A helical minibinder against a Sinisalibacter lacisalsi outer membrane protein

A surface of β-strands rich in glycine and alanine gives a binder little to grip. Such residues leave shallow, largely nonpolar ground between the bigger side chains, and a partner has to cover it closely without colliding with the backbone. That is the problem at this site on an outer membrane protein from Sinisalibacter lacisalsi. The structures and effects described here all come from a prediction model, and real binding may differ.

Target sequence: MRTYLSPLLAAGLCLGMTGIANAQDFDGAYGGAYGRINPNGTFNNDASVGAFAGYNMDVGNGMIMGVEGELDYDFNSEWGAPGDDDLTASANLRAGVDAGAALVYGKAGVGYSTAGTAAWNVGGGADVPIADDYFMRGEVERADPFAAGLPTRYNVKAGLGLRF

Starting binder: DKAEEIVRENIKRIVDALVDVAEKVADGASNEDIKEATIYAIFTTFKNMGRIFEAVAEYKKAKNQ

Folding the sequences together gives this model.
Amino acid sequence: MRTYLSPLLAAGLCLGMTGIANAQDFDGAYGGAYGRINPNGTFNNDASVGAFAGYNMDVGNGMIMGVEGELDYDFNSEWGAPGDDDLTASANLRAGVDAGAALVYGKAGVGYSTAGTAAWNVGGGADVPIADDYFMRGEVERADPFAAGLPTRYNVKAGLGLRF
Amino acid sequence: DKAEEIVRENIKRIVDALVDVAEKVADGASNEDIKEATIYAIFTTFKNMGRIFEAVAEYKKAKNQ
């Protein structure tokens, strides 16, 4: 029996501050949009855009756990034929800490691309409140196809979201 | 409350689908089986996220009378 690697990845590690002085209420439904770049420096690594929707749960001690769905449109697919675009749908688990001024989180999940590629991803970032119901997101992510012979996608994302 | 229970049930279904993918990877399942489980997890996530958002919307509507 191989290790239960993916459940450990899905659980994520959240070592955080128990910051209660300026705690924000991050629990609940949210959605938003982002732009991303793949900073690999290869000729075909262009910008993409995407949307996300999710739900965060306050699990006590300043810790947040959540689920998120994501759609990502890549103008120049790394996993398809040269010059092709792709659309990737993803399902992610998130875990983080309320650090007062921001939710600092890690994530892990899976995605499926119209290029015919299934992949796993891990990453981390922060959601920073900028108004009552609005936040900004910065995130870095690594996505690897399950199949051999396809390139890793490294992503830097910046986005805006709305809490409901 | 009822809305909170709906949200938790749908989140559990999303988590279970993702854990299934993880277990298949750990058990050395074929690439085809992993791909099928991945597609199912994604479908489950979007479907149950829609139900979560619907439950939240109903809660807010009832609160406003």
């Amino acid at each position: 029996m191989r290790t239960y690697l993916s459940p450990l990845l899905a659980a994520g590690l959240c070592l955080g501050m128990t910051g209660i002085a300026n705690a924000q209420d991050f629990d609940g439904a949210y959605g938003g949009a982002y732009g991303r770049i793949n900073p690999n420096g290869t000729f075909n690594n262009d910008a993409s855009v995407g949307a996300f929707a999710g739900y965060n749960m306050d699990v006590g001690n300043g810790m947040i756990m959540g689920v998120e769905g994501e759609l990502d449109y890549d103008f120049n697919s790394e996993w398809g034929a040269p010059g092709d675009d792709d659309l990737t749908a993803s399902a992610n688990l998130r875990a983080g800490v309320d650090a007062g001024a921001a939710l600092v989180y890690g994530k892990a999940g899976v995605g499926y691309s119209t290029a015919g590629t299934a992949a796993w991803n891990v990453g981390g970032g922060a959601d920073v409140p900028i108004a009552d119901d609005y936040f900004m997101r910065g995130e870095v992510e690594r996505a690897d196809p399950f199949a051999a012979g396809l390139p890793t996608r490294y992503n830097v994302k910046a986005g805006l979201g709305l809490r409901f | 409350d009822k809305a909170e229970e709906i949200v938790r049930e749908n989140i559990k279904r999303i988590v279970d689908a993702l854990v299934d993918v993880a277990e298949k990877v750990a058990d050395g399942a074929s690439n085809e089986d992993i791909k099928e489980a991945t597609i199912y997890a994604i479908f489950t996530t979007f479907k149950n996220m829609g139900r979560i958002f619907e439950a939240v919307a109903e809660y807010k509507k009832a609160k406003n009378q």

The 65-residue binder lays two helices across the strands, reaching target loop residues F146 and F164. Each mutant is compared with the reference, the best design up to that point, which is initially the starting binder. Substituted positions always belong to the binder.

1. With I to L at position 11 and I to V at position 34, the mutant is predicted to bind far more weakly. L11 still meets target Y55, M57 and V67, and V34 still meets target F146, while binder M49 loses touch with target E68. Altered branching and a shorter side chain may loosen the fit, but the contacts scarcely explain so large a drop.

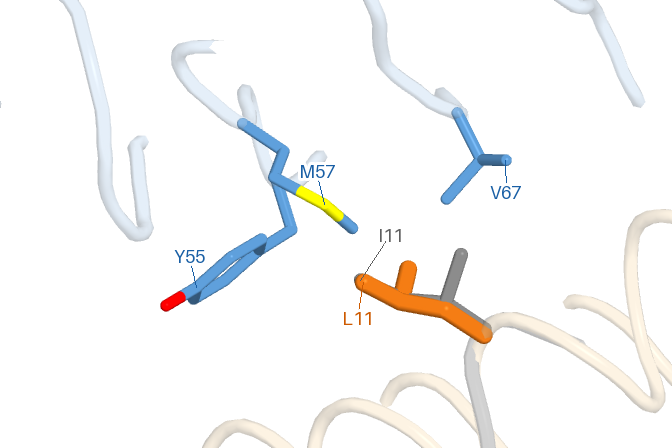
I to L at position 11 beside target Y55, M57 and V67, with the old binder laid onto the new pose; old side chains are gray, new ones orange and target residues blue. Throughout, dashed lines are the polar contacts of just the one model drawn; the text follows the consensus of the predictions, so the two can differ.

2. Combining V to I at position 15, A to L at 22 and F to L at 53 makes the modelled interface deteriorate sharply, leaving no reliable placement. Positions 15 and 22 had little or no target contact, whereas F53 covered target A29, A53 and F164. Losing that broad ring is a plausible cause, though the other substitutions could disturb the helices.

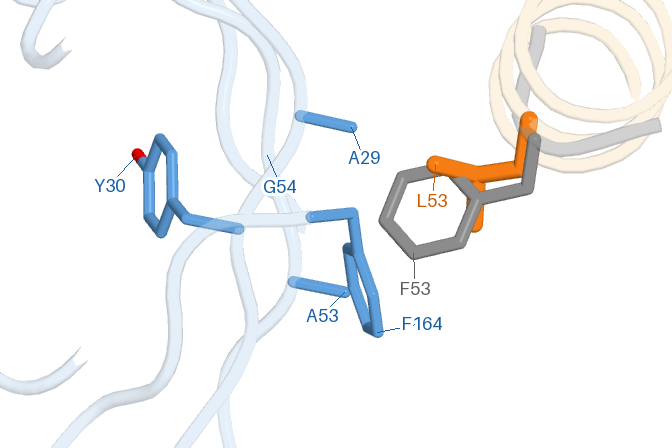
F to L at position 53, with target A29, Y30, A53, G54 and F164.

3. K to R at position 35 with M to G at 49 underperforms badly in silico, and the binder's position becomes uncertain. K35 lay against target Y112 and A118, and M49 stretched over target A53, G54, V67 and E68. Glycine removes that cover and favors helix poorly, so it is the likelier culprit.

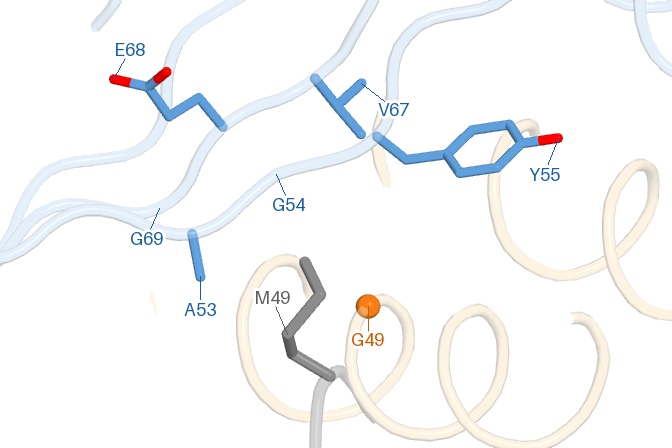
M to G at position 49, with target A53, G54, Y55 and V67 to G69.

4. The modelled interaction gets much weaker with A to R at position 41 and F to H at 46. No convincing complex emerges. F46 rested on target G69, E70 and L71, where glycine leaves room for a flat ring, and histidine is smaller and more polar. Arginine also puts bulk and charge where A41 only grazed target A91 and V110.

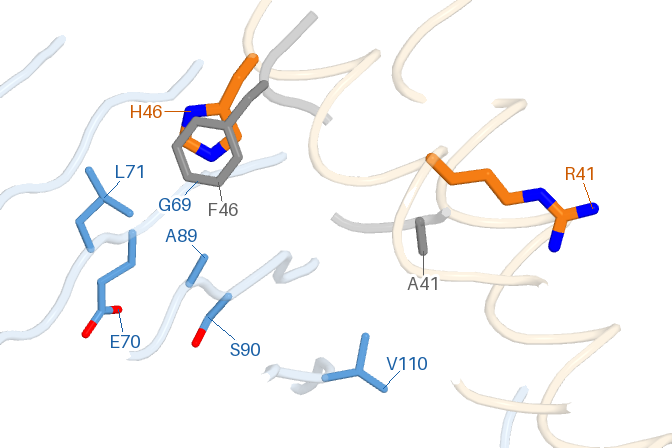
F to H at position 46 and A to R at 41, laid onto the earlier pose near target G69 to L71, A89, S90 and V110.

5. A mutant carrying I to F at position 39 and F to N at 46 is predicted to bind far more weakly, without a dependable pose. Asparagine offers a small polar amide to the patch around target G69, which probably suits a nonpolar ring better. F39 may also crowd target Y112, the partner of I39.

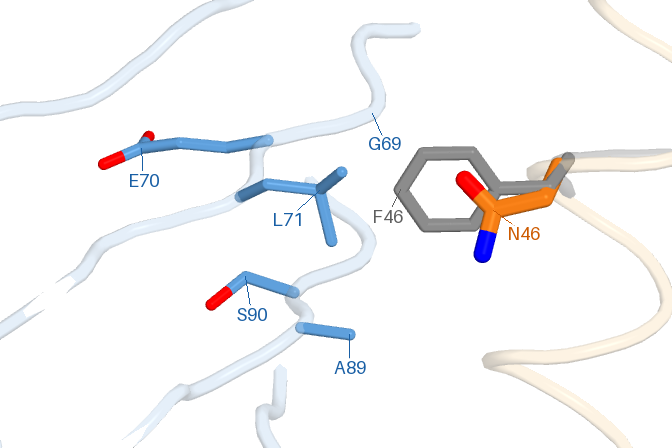
F to N at position 46, laid onto the earlier pose near target G69 to L71, A89 and S90.

6. K to E at position 12, N to F at 31 and R to K at 51 together underperform in silico. Positions 12 and 51 stay clear of the target. N31 only brushed target F146 and A147; F31 settles against F146, while binder K35 loses target A118. An added aromatic contact evidently does not guarantee a better design, and the starting binder remains the reference.

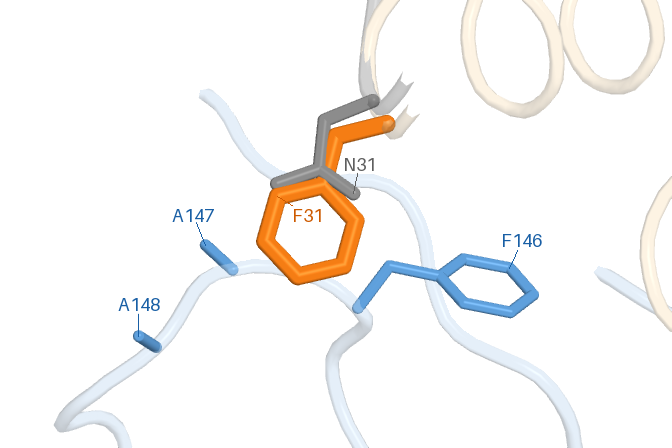
N to F at position 31, with target F146, A147 and A148.

7. With K to E at position 35 and I to L at 39, the modelled interface improves. E35 keeps lysine's contacts with target Y112 and A118 and adds a hydrogen bond to Y112, whose hydroxyl is a natural donor for a carboxylate. L39 touches Y112 as isoleucine did. The new bond is the likeliest explanation, though it is not tested alone. Both substitutions enter the reference.

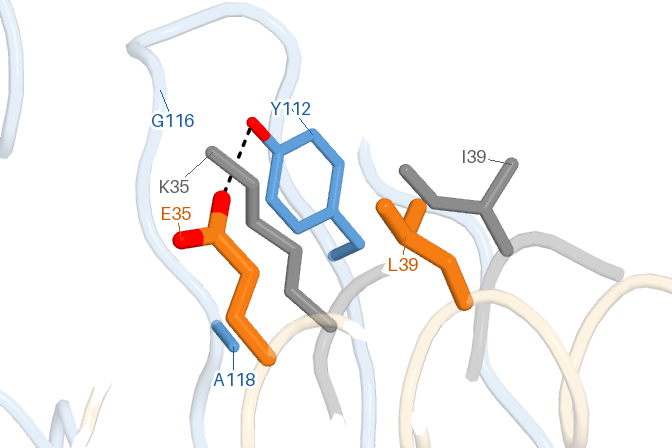
K to E at position 35 and I to L at 39, with target Y112, G116 and A118.

8. Changing I to Y at position 34, E to Q at 35 and L to F at 39 makes the modelled interaction much weaker, and the binder cannot be placed with confidence. Large rings replace the aliphatic side chains beside target F146 and Y112 and may not fit. Glutamine can still form hydrogen bonds, but lacks the charge that may strengthen the one to Y112.

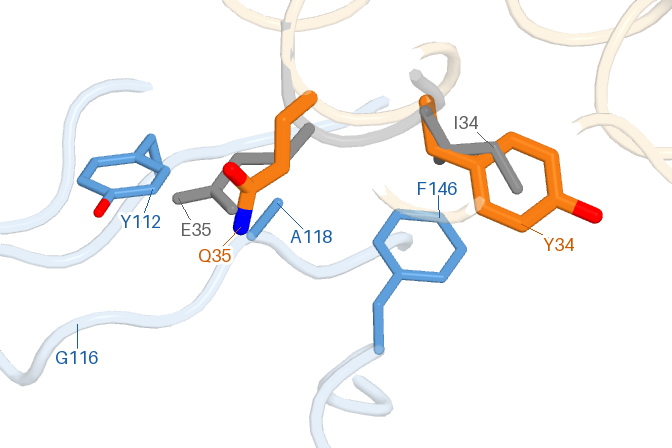
E to Q at position 35 and I to Y at 34, with target Y112, G116, A118 and F146.

9. E to K at position 23, F to W at 46 and K to R at 60 cause a severe deterioration of the modelled interface, with no trustworthy arrangement left. E23 had no lasting target contact, and K60 hydrogen-bonded to the backbone of target F164. F46 fitted against target G69 to L71 and A89, where tryptophan may be too large. Given the histidine and asparagine mutants, both size and polarity may matter there.

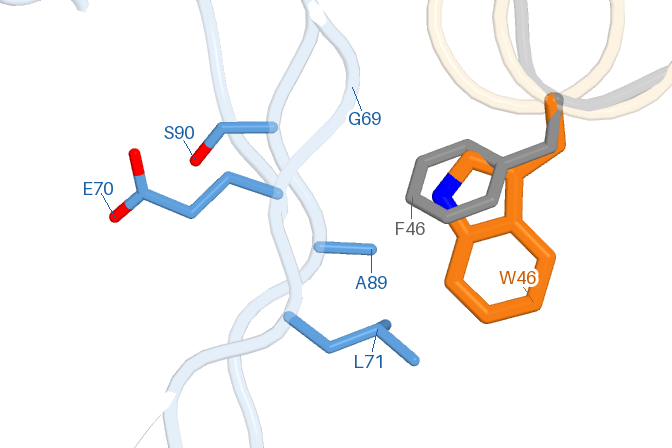
F to W at position 46, laid onto the earlier pose near target G69 to L71, A89 and S90.

10. The mutant with E to K at position 4, E to R at 35 and F to S at 53 underperforms heavily in silico. Its pose is unresolved. E4 was off the interface, but arginine cannot accept a hydrogen bond from target Y112 as glutamate can, and serine is too small to cover target A29, A53 and F164. Either loss could matter.

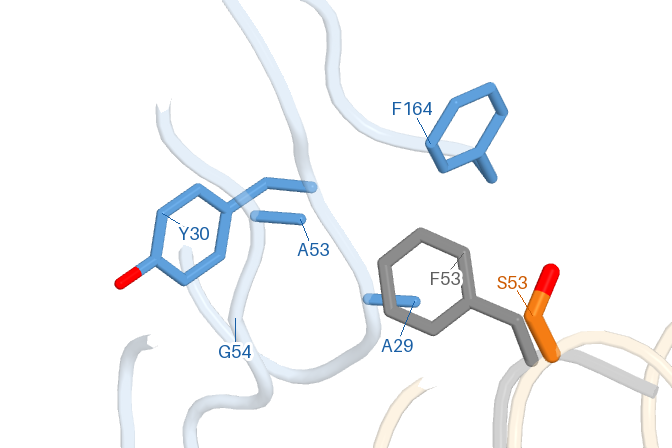
F to S at position 53, laid onto the earlier pose near target A29, Y30, A53, G54 and F164.

11. A to V at position 3 with M to L at 49 is predicted to bind much more weakly. Position 3 stays away from the target. L49 keeps target G54 and E68 but loses A53 and V67; elsewhere, binder E35 loses target A118 and binder V56 loses target A29. Hydrophobicity alone seems insufficient, as the shorter, branched leucine does not reproduce methionine's reach.

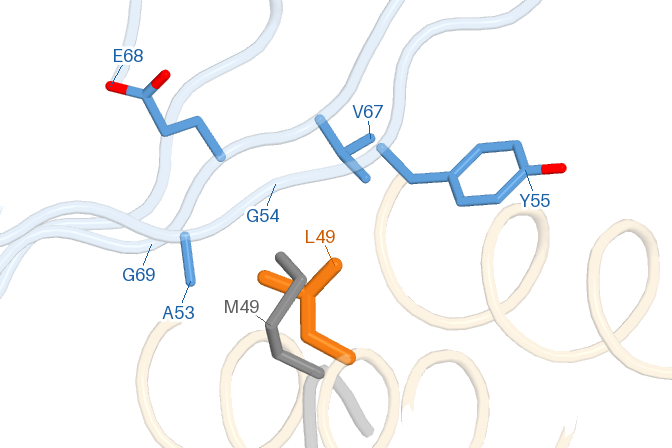
M to L at position 49, with target A53, G54, Y55 and V67 to G69.

12. The modelled interaction gets stronger with V to I at position 7, N to Q at 31 and K to Q at 63. I7 presents a little more nonpolar surface to valine's partner, target Y55. The longer Q31 rests against target A147, which asparagine only skimmed, and position 63 makes no persistent contact. Either extension could help, and all three substitutions are carried forward.

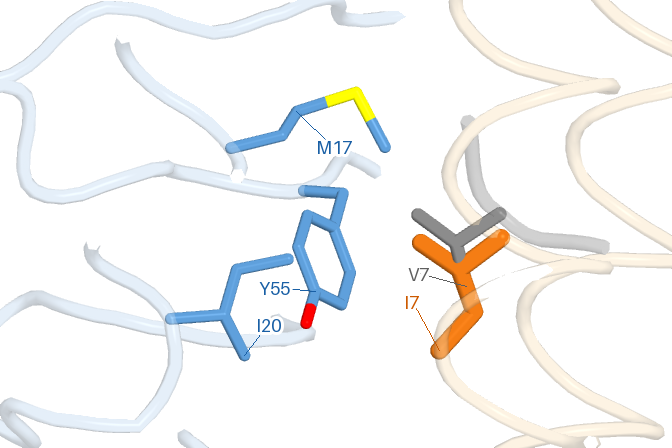
V to I at position 7, with target M17, I20 and Y55.

13. D to S at position 1 with L to I at 39 outperforms the reference in silico. Position 1 remains off the interface, and the restored I39 touches target Y112 as leucine did, so the contacts offer no explanation. The result does hint that the earlier gain owed more to E35 than to L39. This mutant becomes the reference.

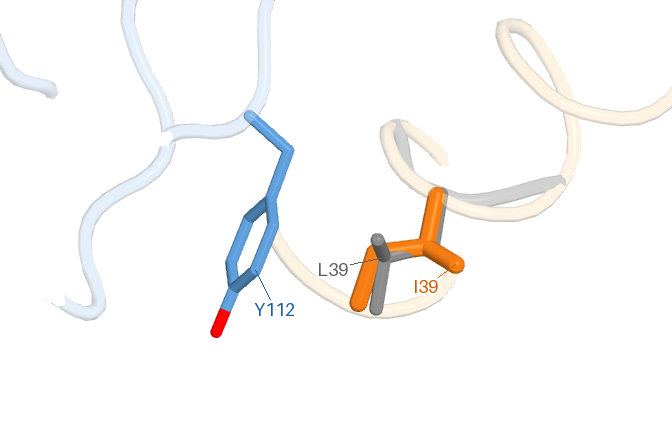
L to I at position 39, with target Y112.

14. With I to K at position 7 and I to V at 11, the binder is predicted to bind far more weakly and finds no credible pose. Both isoleucines leaned on target Y55, and I11 also reached target M57 and V67. Adding charge and removing bulk probably undermine the first helix's hold on this hydrophobic patch.

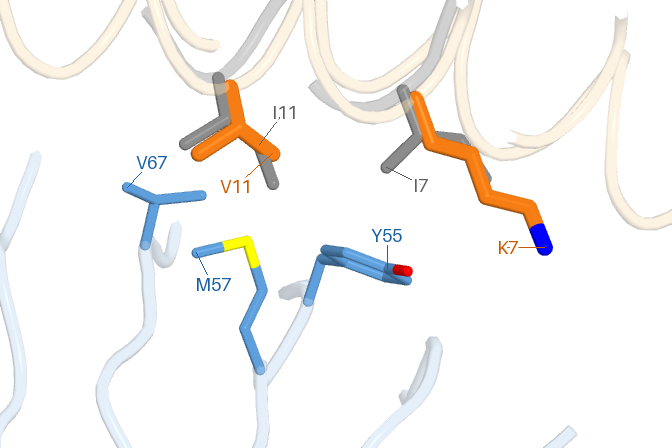
I to K at position 7 and I to V at 11, with target Y55, M57 and V67.

15. E to V at position 5 and F to I at 43 leave the modelled interface essentially unchanged. Neither position engages the target consistently before or after, which fits the neutral result. The reference is kept.

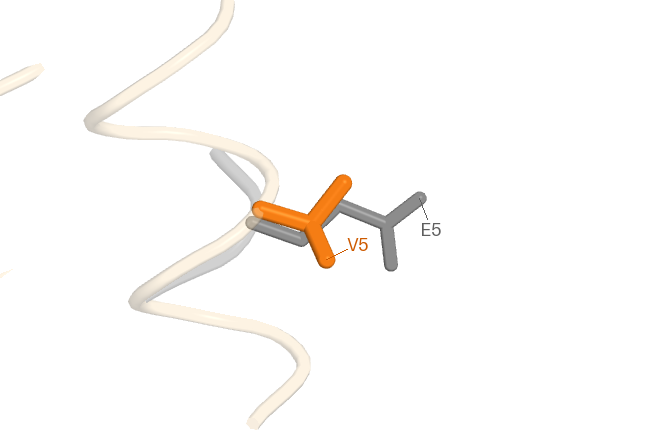
E to V at position 5, with no target residue close enough to draw.

16. After M to S at position 49 and K to I at 60, the modelled interaction is far weaker and the docking unreliable. Serine cannot span target A53, G54, V67 and E68, and the isoleucine side chain cannot donate lysine's hydrogen bond to the backbone of target F164. Both losses plausibly contribute.

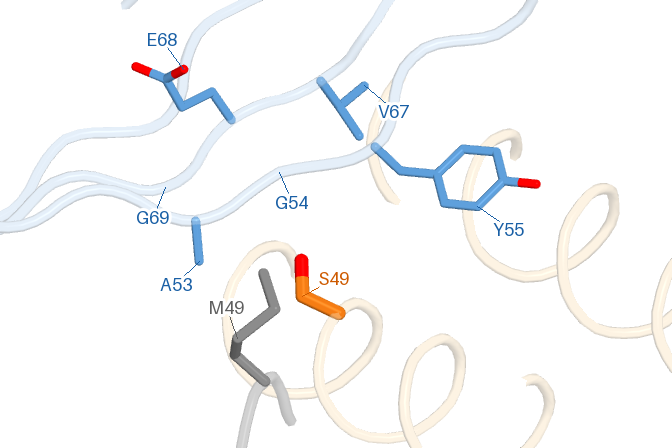
M to S at position 49, with target A53, G54, Y55 and V67 to G69.

The best design is mutant 13, which has a confidently modelled interface and is predicted to bind far more tightly than the start. It carries D to S at position 1, V to I at 7, N to Q at 31, K to E at 35 and K to Q at 63.

Final binder: SKAEEIIRENIKRIVDALVDVAEKVADGASQEDIEEATIYAIFTTFKNMGRIFEAVAEYKKAQNQ

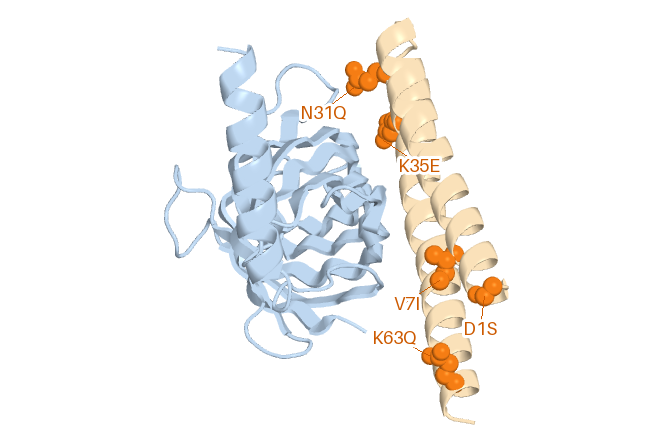
The final complex, with the target pale blue, the binder pale orange and side chains that differ from the start as orange spheres.

The predictions favor a closely fitted hydrophobic face on this target. On the second helix, that means phenylalanine at 46 over target G69 to L71, methionine at 49 spanning target A53 to V67, and phenylalanine at 53 beside target A29 and F164. On the first, isoleucines at 7 and 11 cover target Y55. Isoleucines at 34 and 39 meet target F146 and Y112, while binder I14, L18, T38 and I42, never varied, fill out the face.

Toward the edges, the favored polar side chains are glutamate at 35 for target Y112, lysine at 60 for the backbone of target F164, and glutamine at 31 beside target A147. The predictions argue against small or polar residues at 46, 49 and 53, larger rings at 34, 39 and 46, and charge at 7 or 41. Even conservative replacements at 11 and 49 deserve caution. Because substitutions always came in groups, each of these single-position preferences remains an inference.